# Nanobody design against a GntR-family regulator

The target is a GntR-family transcriptional regulator from Oscillospiraceae.

Target sequence: MINIDLTGRVPIYEQICNGFAELIGNGALQENDKLPGARTLAKELGLNPNTVAKAYSRLEHDGIIYSVAGKGCFVAKQKGHIERKLFEDFDAAASAALRAGVTVVELKDRLDALQKEDNK

Starting nanobody, numbered sequentially along the chain: EVQLVESGGGLVEAGGSLRLSCVASGLTLGNRAMAWFRQVPGQEREFVSHIRWSNGHTYYADSVKGRFTISRDNAKNAMYLQMNELKPDDTAVYYCAAPREDTPTPLFISQYGFWGQGTQVTVSS

Folding the sequences together gives this model.
Amino acid sequence: MINIDLTGRVPIYEQICNGFAELIGNGALQENDKLPGARTLAKELGLNPNTVAKAYSRLEHDGIIYSVAGKGCFVAKQKGHIERKLFEDFDAAASAALRAGVTVVELKDRLDALQKEDNK
Amino acid sequence: EVQLVESGGGLVEAGGSLRLSCVASGLTLGNRAMAWFRQVPGQEREFVSHIRWSNGHTYYADSVKGRFTISRDNAKNAMYLQMNELKPDDTAVYYCAAPREDTPTPLFISQYGFWGQGTQVTVSS
């Protein structure tokens, strides 16, 4: 099941993405399963349809789902894809910060801070 | 008329086993994922496990993984939950549920339109 924390620091569209990634990774959603329409999911979660559409676009860009015109969005074939995508995003962001002059110590401190917030 | 009827609940000592049954009538399950939920008084219903009717694929909540086994008998339109290594924390009313629409993976409890009456499972120390 997908849960949204409106008081959390993680953007809502990312929470949706993470929720689907978890369901796919643990087998609750399988290859070629159809996702709910963006408007339907938005109604169920009490969210703006554009937020759900952004999440679906992110999942499609990452190759986690695919869309078929006039038919909707479907779970794509998974082959370690979710772990690889998470690390790619992390590496890209960390590399950009390092190039901009952020120190390794600063990045480590930010990771520690993020972990503390998740524990709250 | 659609009916889901649970049975097999009872009192059992910690470490023991129980097997729950749910028989569905008046409903063609199709691609539906039938599920077990449980509820402790004063708490929200908690997802336990589901089985996708069309291919038998199973999924479990982390809290029961490795101890509980969901299964189905397509000919009898019945779903089962074998509960092993029971703990006091497993004490709850267990419900069988099916989505109103023919969907292989309901994402929300609100999509489950058919519910049994529940069967009490009590695990003593």
């Amino acid at each position: 099941m997908i849960n949204i924390d409106l008081t959390g620091r993680v953007p809502i569209y990312e929470q949706i993405c993470n929720g689907f990634a978890e369901l796919i990774g643990n087998g609750a959603l399988q290859e070629n399963d159809k996702l709910p329409g963006a408007r339907t999911l938005a109604k169920e979660l009490g969210l703006n349809p554009n937020t759900v559409a952004k999440a679906y676009s992110r999942l499609e860009h990452d190759g986690i789902i695919y869309s078929v015109a006039g038919k909707g969005c479907f779970v794509a074939k998974q082959k370690g894809h979710i772990e690889r995508k998470l690390f790619e995003d992390f590496d890209a962001a960390a590399s950009a910060a390092l190039r901009a002059g952020v120190t390794v110590v600063e990045l480590k401190d930010r990771l520690d801070a993020l972990q503390k917030e998740d524990n709250k | 008329e659609v009916q889901l009827v649970e049975s097999g609940g009872g009192l059992v000592e910690a470490g023991g086993s129980l097997r729950l049954s749910c028989v569905a009538s008046g409903l063609t399950l199709g691609n539906r994922a039938m599920a077990w939920f449980r509820q402790v008084p004063g708490q929200e219903r908690e997802f336990v496990s589901h089985i996708r009717w069309s291919n038998g694929h199973t999924y479990y909540a982390d809290s029961v993984k490795g101890r509980f086994t969901i299964s189905r008998d397509n000919a009898k339109n019945a779903m089962y939950l074998q509960m092993n290594e029971l703990k006091p924390d497993d004490t709850a009313v267990y419900y069988c549920a099916a989505p109103r629409e023919d969907t292989p993976t309901p994402l929300f409890i609100s999509q489950y339109g058919f519910w049994g009456q529940g069967t009490q499972v009590t695990v003593s120390s």

Every structure and outcome here is a prediction; nothing is measured.

## R52G

The binder's Arg52, in CDR2, lies against target Gln30 and forms a salt bridge with Asp33. Think of R52G as a predicted downgrade to binding. The design has no reliable pose, probably because glycine gives up both contacts. The starting nanobody remains the parent sequence, the best so far and the base for the next swap.

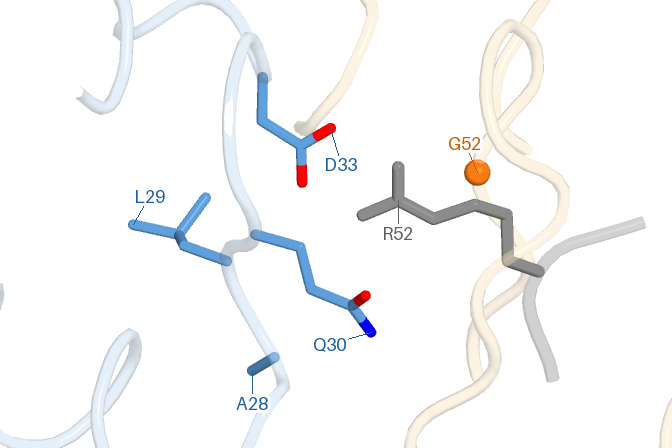
R52G, with the old side chain in gray, the new residue in orange and target Ala28, Leu29, Gln30 and Asp33 in blue. The close-ups each come from a single predicted structure, whose polar contacts are dashed; the text follows the consensus of the predictions, so the two can differ.

## H57T

Binder His57, also in CDR2, rests on target Gly27 and hydrogen-bonds to its backbone. With H57T, predicted binding comes out about equal to that of the parent sequence, which stays. Threonine only grazes target Gln30, suggesting that the Gly27 contacts contribute little.

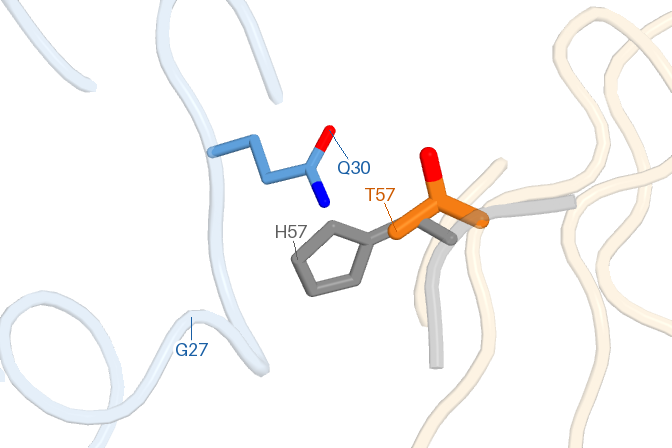
H57T beside target Gly27 and Gln30.

## F108V

In CDR3, binder Phe108 sits against target Leu41 and Glu44. The F108V design is predicted to bind about as well, and is not adopted. Valine touches target Glu44 and Leu45, while neighbouring binder residues gain contacts, including a backbone hydrogen bond from Leu107 to target Ile2. These may offset the lost ring.

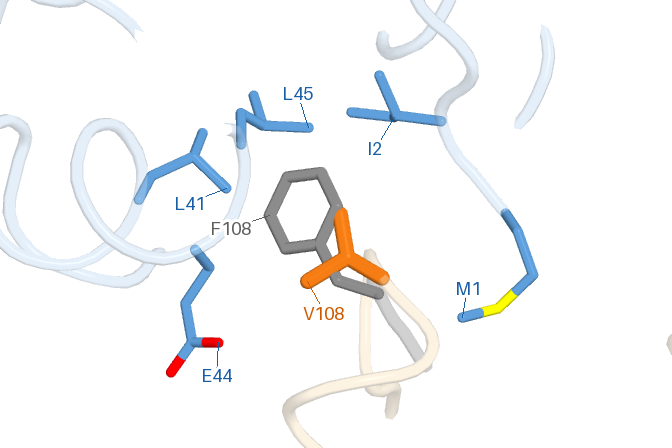
F108V near target Ile2, Leu41, Glu44 and Leu45, with the old binder overlaid on the new pose.

## P99L, T103Q and L107V

Of these CDR3 residues, Pro99 and Thr103 make no lasting target contact, while Leu107 touches target Phe20, Leu29 and Pro36. For the combined swaps, the model expects binding to rise, and this design becomes the parent sequence.

The pose shifts. Val107 sits on target Ala28 and Leu29, Gln103 touches target Lys34 and hydrogen-bonds to the Asn32 backbone, and Leu99 has no steady partner. Binder Glu101 gains a salt bridge to target Lys34, and binder Phe108 reaches target Ile2 and Phe20. These gains plausibly outweigh the CDR2 contacts lost at target Gly27 and Gln30, though no single swap can take the credit.

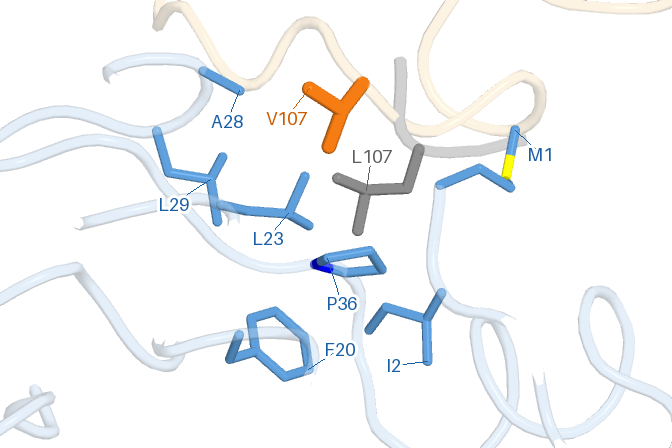
L107V among target Phe20, Leu23, Ala28, Leu29 and Pro36.

## R52Y, V107I and I109N

Binder Arg52 now hydrogen-bonds to the target's Ala28 backbone as well as engaging Gln30 and Asp33. In CDR3, Val107 touches target Ala28 and Leu29, and Ile109 meets target Glu44 through packing and a backbone hydrogen bond. Think of these swaps as a large predicted downgrade, leaving the parent sequence unchanged. No dependable pose emerges. Losing the arginine's salt bridge is a likely contributor, as with R52G, but the other swaps may also matter.

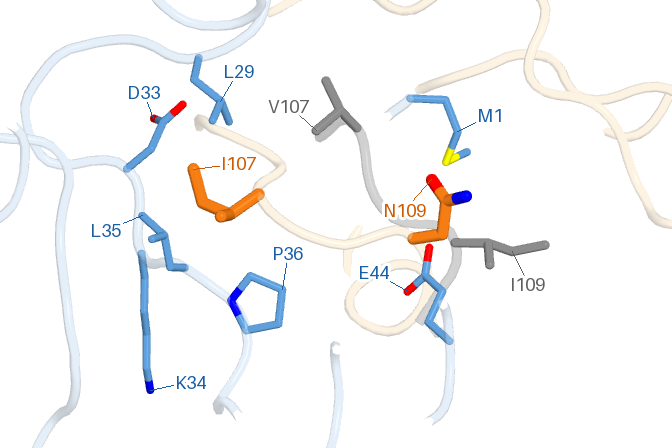
V107I and I109N overlaid on the earlier pose, near target Leu29, Pro36 and Glu44.

## S110N

Binder Ser110, in CDR3, hydrogen-bonds to target Glu44 through both backbone and side chain. With S110N, predicted binding comes out far weaker than for the parent sequence, so serine stays. The model cannot place this design with confidence. A short hydroxyl may meet the carboxylate in a way that the longer amide cannot.

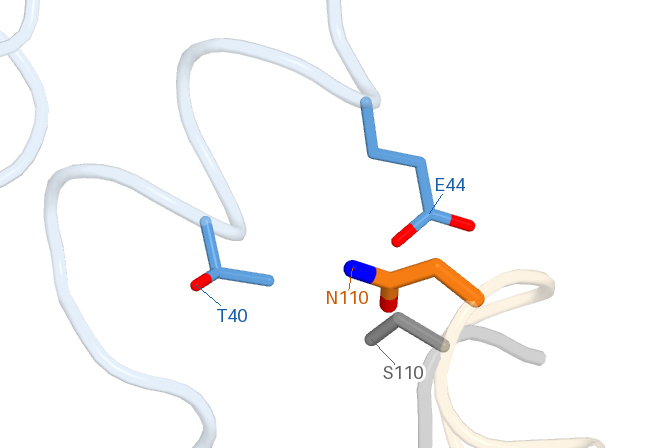
S110N beside target Thr40 and Glu44.

## P104Q and T105S

In CDR3, Pro104 brushes target Asp33 and Lys34, and Thr105 leans on that lysine. The P104Q and T105S design is predicted to bind far better and becomes the parent sequence.

Gln104 only skims target Lys34. Ser105, however, sits against target Asp33 and hydrogen-bonds to the Lys34 backbone through its own backbone and its hydroxyl. Binder His50 loses its packing against target Ala28. Removing a rigid proline and a branched threonine may let the loop settle along the target's main chain, though their effects are not separated.

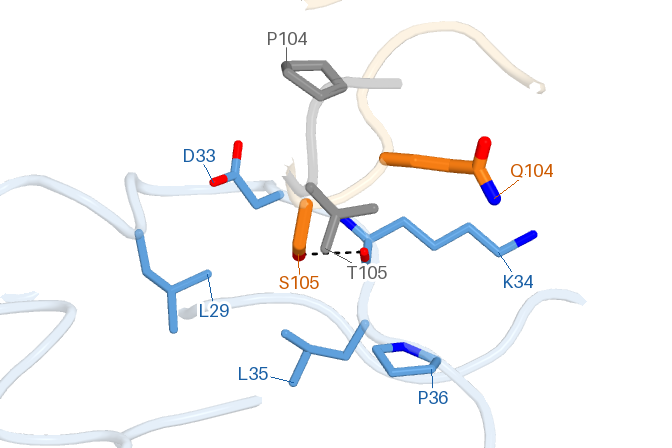
P104Q and T105S alongside target Asp33, Lys34 and Leu35.

## S105R

This swap replaces the binder serine that now pairs with the target's Lys34 backbone. For S105R, the model expects binding to fall sharply, and the swap is dropped. The pose is uncertain, perhaps because arginine is too long for such a close approach or is repelled by target Lys34.

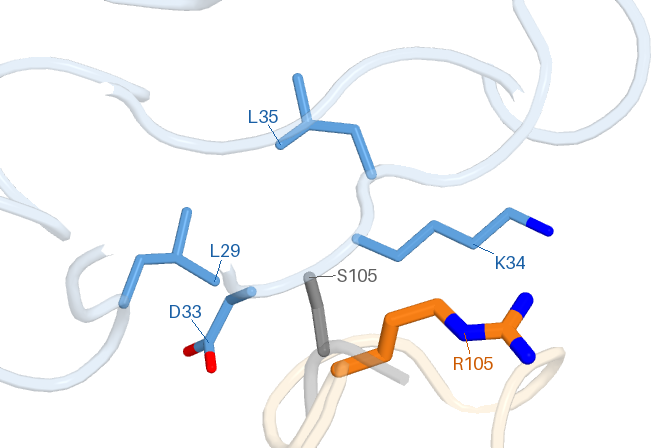
S105R near target Leu29, Asp33, Lys34 and Leu35.

## H57L, V107I and F108L

Binder His57 now hydrogen-bonds to target Gln30, Val107 touches target Ala28 and Leu29, and Phe108 spans target Ile2, Phe20, Pro36, Leu41 and Glu44. Think of this trio as a large downgrade to modelled binding; the parent sequence stands.

Leu57 makes no stable contact. Ile107 meets target Phe20, Leu29 and Pro36, while Leu108 misses target Ile2 and Phe20. The binder's Glu101 salt bridge and Ile109 contacts also disappear, suggesting that reshaping the hydrophobic pair disturbs the wider loop.

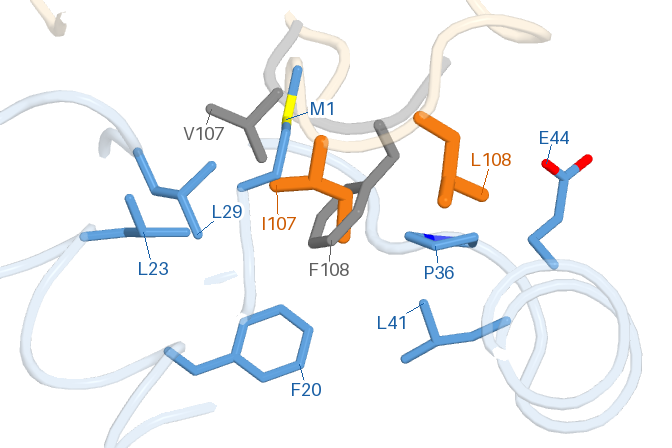
V107I and F108L among target Phe20, Leu29, Pro36, Leu41 and Glu44.

## V107F and F108Y

Binder Val107 and Phe108 together cover the target's hydrophobic patch around Phe20, Leu29 and Pro36. With V107F and F108Y, computed binding comes out far weaker than for the parent sequence, and neither is kept. No convincing pose is found. The added ring may crowd the patch, or the tyrosine hydroxyl may lack a partner.

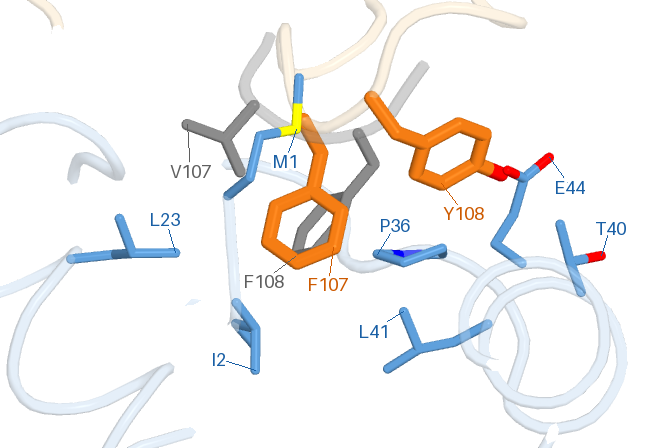
V107F and F108Y near target Ile2, Leu23, Pro36 and Leu41.

## Y59P, P106K and F108I

Tyr59 in CDR2 hydrogen-bonds to target Asn26 and lies against it and Ala28. In CDR3, Pro106 grazes target Ala28 and Asp33, and Phe108 covers the hydrophobic patch. This design is predicted to bind far worse and is set aside. With no trustworthy pose, the cause is unclear. Since F108V is tolerated in the starting nanobody, the backbone effects of adding and removing proline are reasonable suspects.

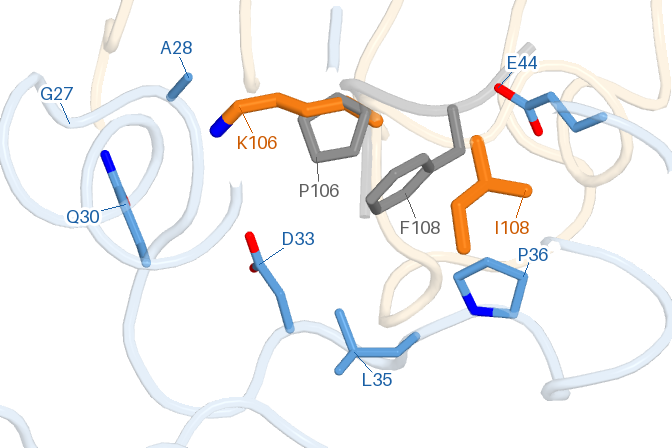
P106K and F108I overlaid on the earlier pose, near target Ala28, Asp33, Pro36 and Glu44.

## H57Y, S105I and V107L

Binder His57 bonds to target Gln30, Ser105 to the target's Lys34 backbone, and Val107 rests on target Ala28 and Leu29. For these swaps, the model expects binding to fall steeply, so the parent sequence holds.

Tyr57 bonds to the backbones of target Asn26 and Gly27, Leu107 adds target Leu23, and Ile105 packs more widely and keeps the backbone pairing. The serine's hydroxyl bond is gone, but the contacts do not explain so large a loss.

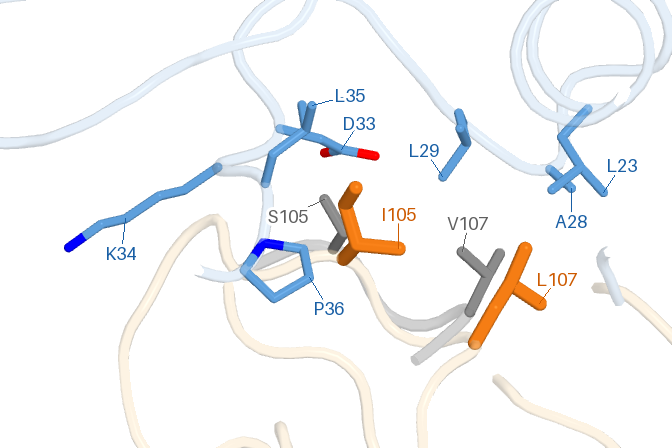
S105I and V107L against target Leu23, Leu29, Asp33 and Lys34.

## Q103R and S110R

Binder Gln103 now pairs backbone to backbone with target Lys34, and Ser110 bonds to target Glu44. Think of Q103R with S110R as a predicted downgrade, not carried forward. Both backbone bonds survive, and Arg110 lies against target Thr40, Lys43 and Glu44. The likely costs are the lost hydroxyl bond and a positive charge close to that Lys43.

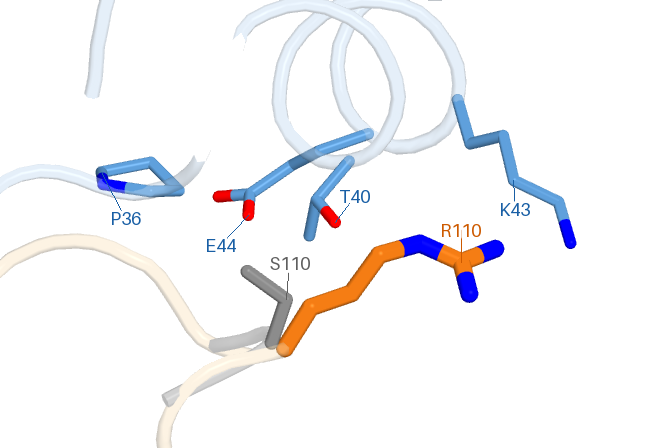
S110R beside target Thr40, Lys43 and Glu44.

## S105D

Binder Ser105 touches target Asp33 and bonds to the Lys34 backbone. With S105D, predicted binding comes out stronger than for the parent sequence, and the swap is kept. Aspartate retains the backbone pairing and the Asp33 contact and adds target Leu29 and Leu35, so the hydroxyl bond appears dispensable. Isoleucine makes similar contacts in a much poorer design, albeit alongside other swaps, so the benefit may come from negative charge near target Lys34, although no salt bridge is modelled.

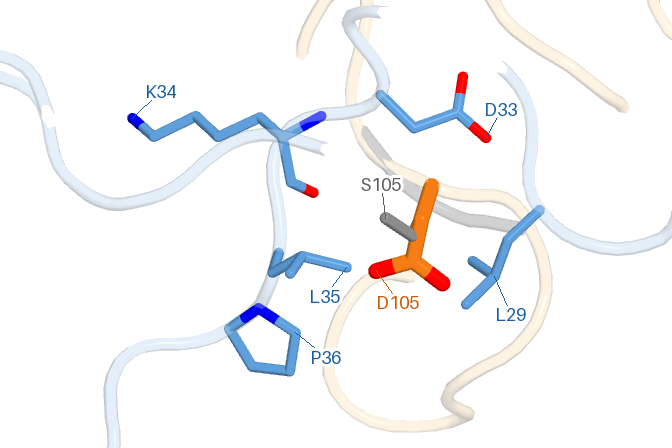
S105D against target Leu29, Asp33, Lys34 and Leu35.

## H50M, V107Y and Q111I

His50 in CDR2 just reaches target Ala28. In CDR3, Val107 sits on target Leu23, Ala28 and Leu29, while Gln111 touches target Pro36 and bonds to the Lys34 backbone. This design is predicted to bind far worse and is discarded.

The pose moves: Tyr107 touches target Leu23 and Leu29 and pairs with the Ile2 backbone, Ile111 meets target Leu45, and Met50 has no steady contact. Binder Arg52 loses its hold on target Ala28 and Gln30. The bulky tyrosine, the missing glutamine bond or both may displace the binder.

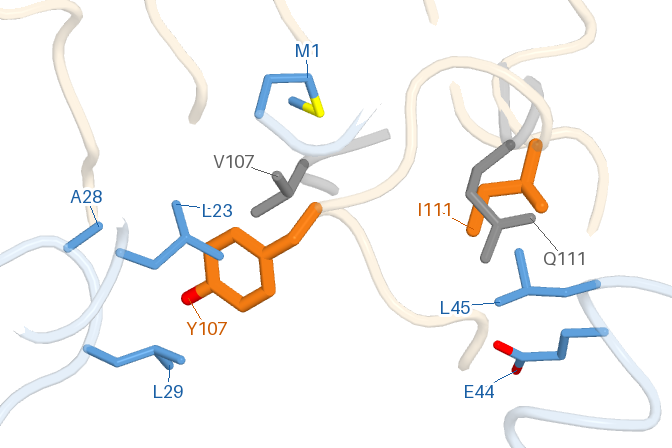
V107Y and Q111I near target Leu23, Leu29 and Leu45, with the old binder overlaid on the new pose.

## What the predictions favor

The best design carries P99L, T103Q, P104Q, T105D and L107V. Its interface is confidently modelled, and it is predicted to bind far better than the start.

Final sequence: EVQLVESGGGLVEAGGSLRLSCVASGLTLGNRAMAWFRQVPGQEREFVSHIRWSNGHTYYADSVKGRFTISRDNAKNAMYLQMNELKPDDTAVYYCAALREDQQDPVFISQYGFWGQGTQVTVSS

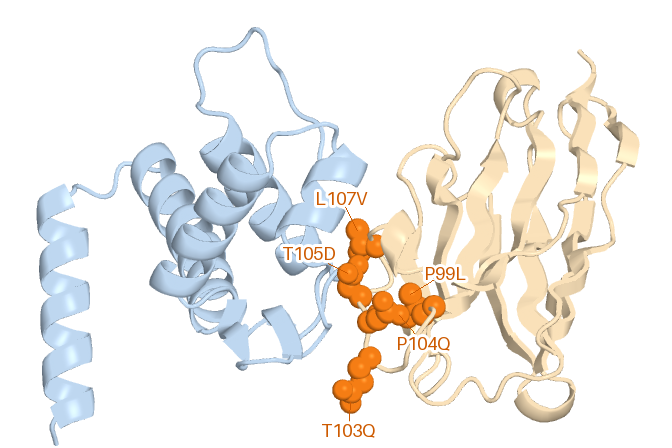
The final complex, with the target in pale blue, the binder in pale orange and side chains that differ from the start as orange spheres.

The predictions favor a CDR3 that follows the target backbone at Lys34, with hydrogen bonds from binder positions 103, 105 and 111 and a salt bridge from Glu101. Position 105 does best with a short polar or acidic side chain. Compact Val107 and aromatic Phe108 cover the target's hydrophobic patch. On either side, binder Arg52 pairs with target Asp33, Tyr59 with target Asn26, and the Ile109 backbone and small Ser110 with target Glu44.

They disfavor removing binder Arg52, placing arginine at 105 and lengthening the side chain at 110. Enlarging Val107 also looks risky, though that evidence comes only from combined swaps.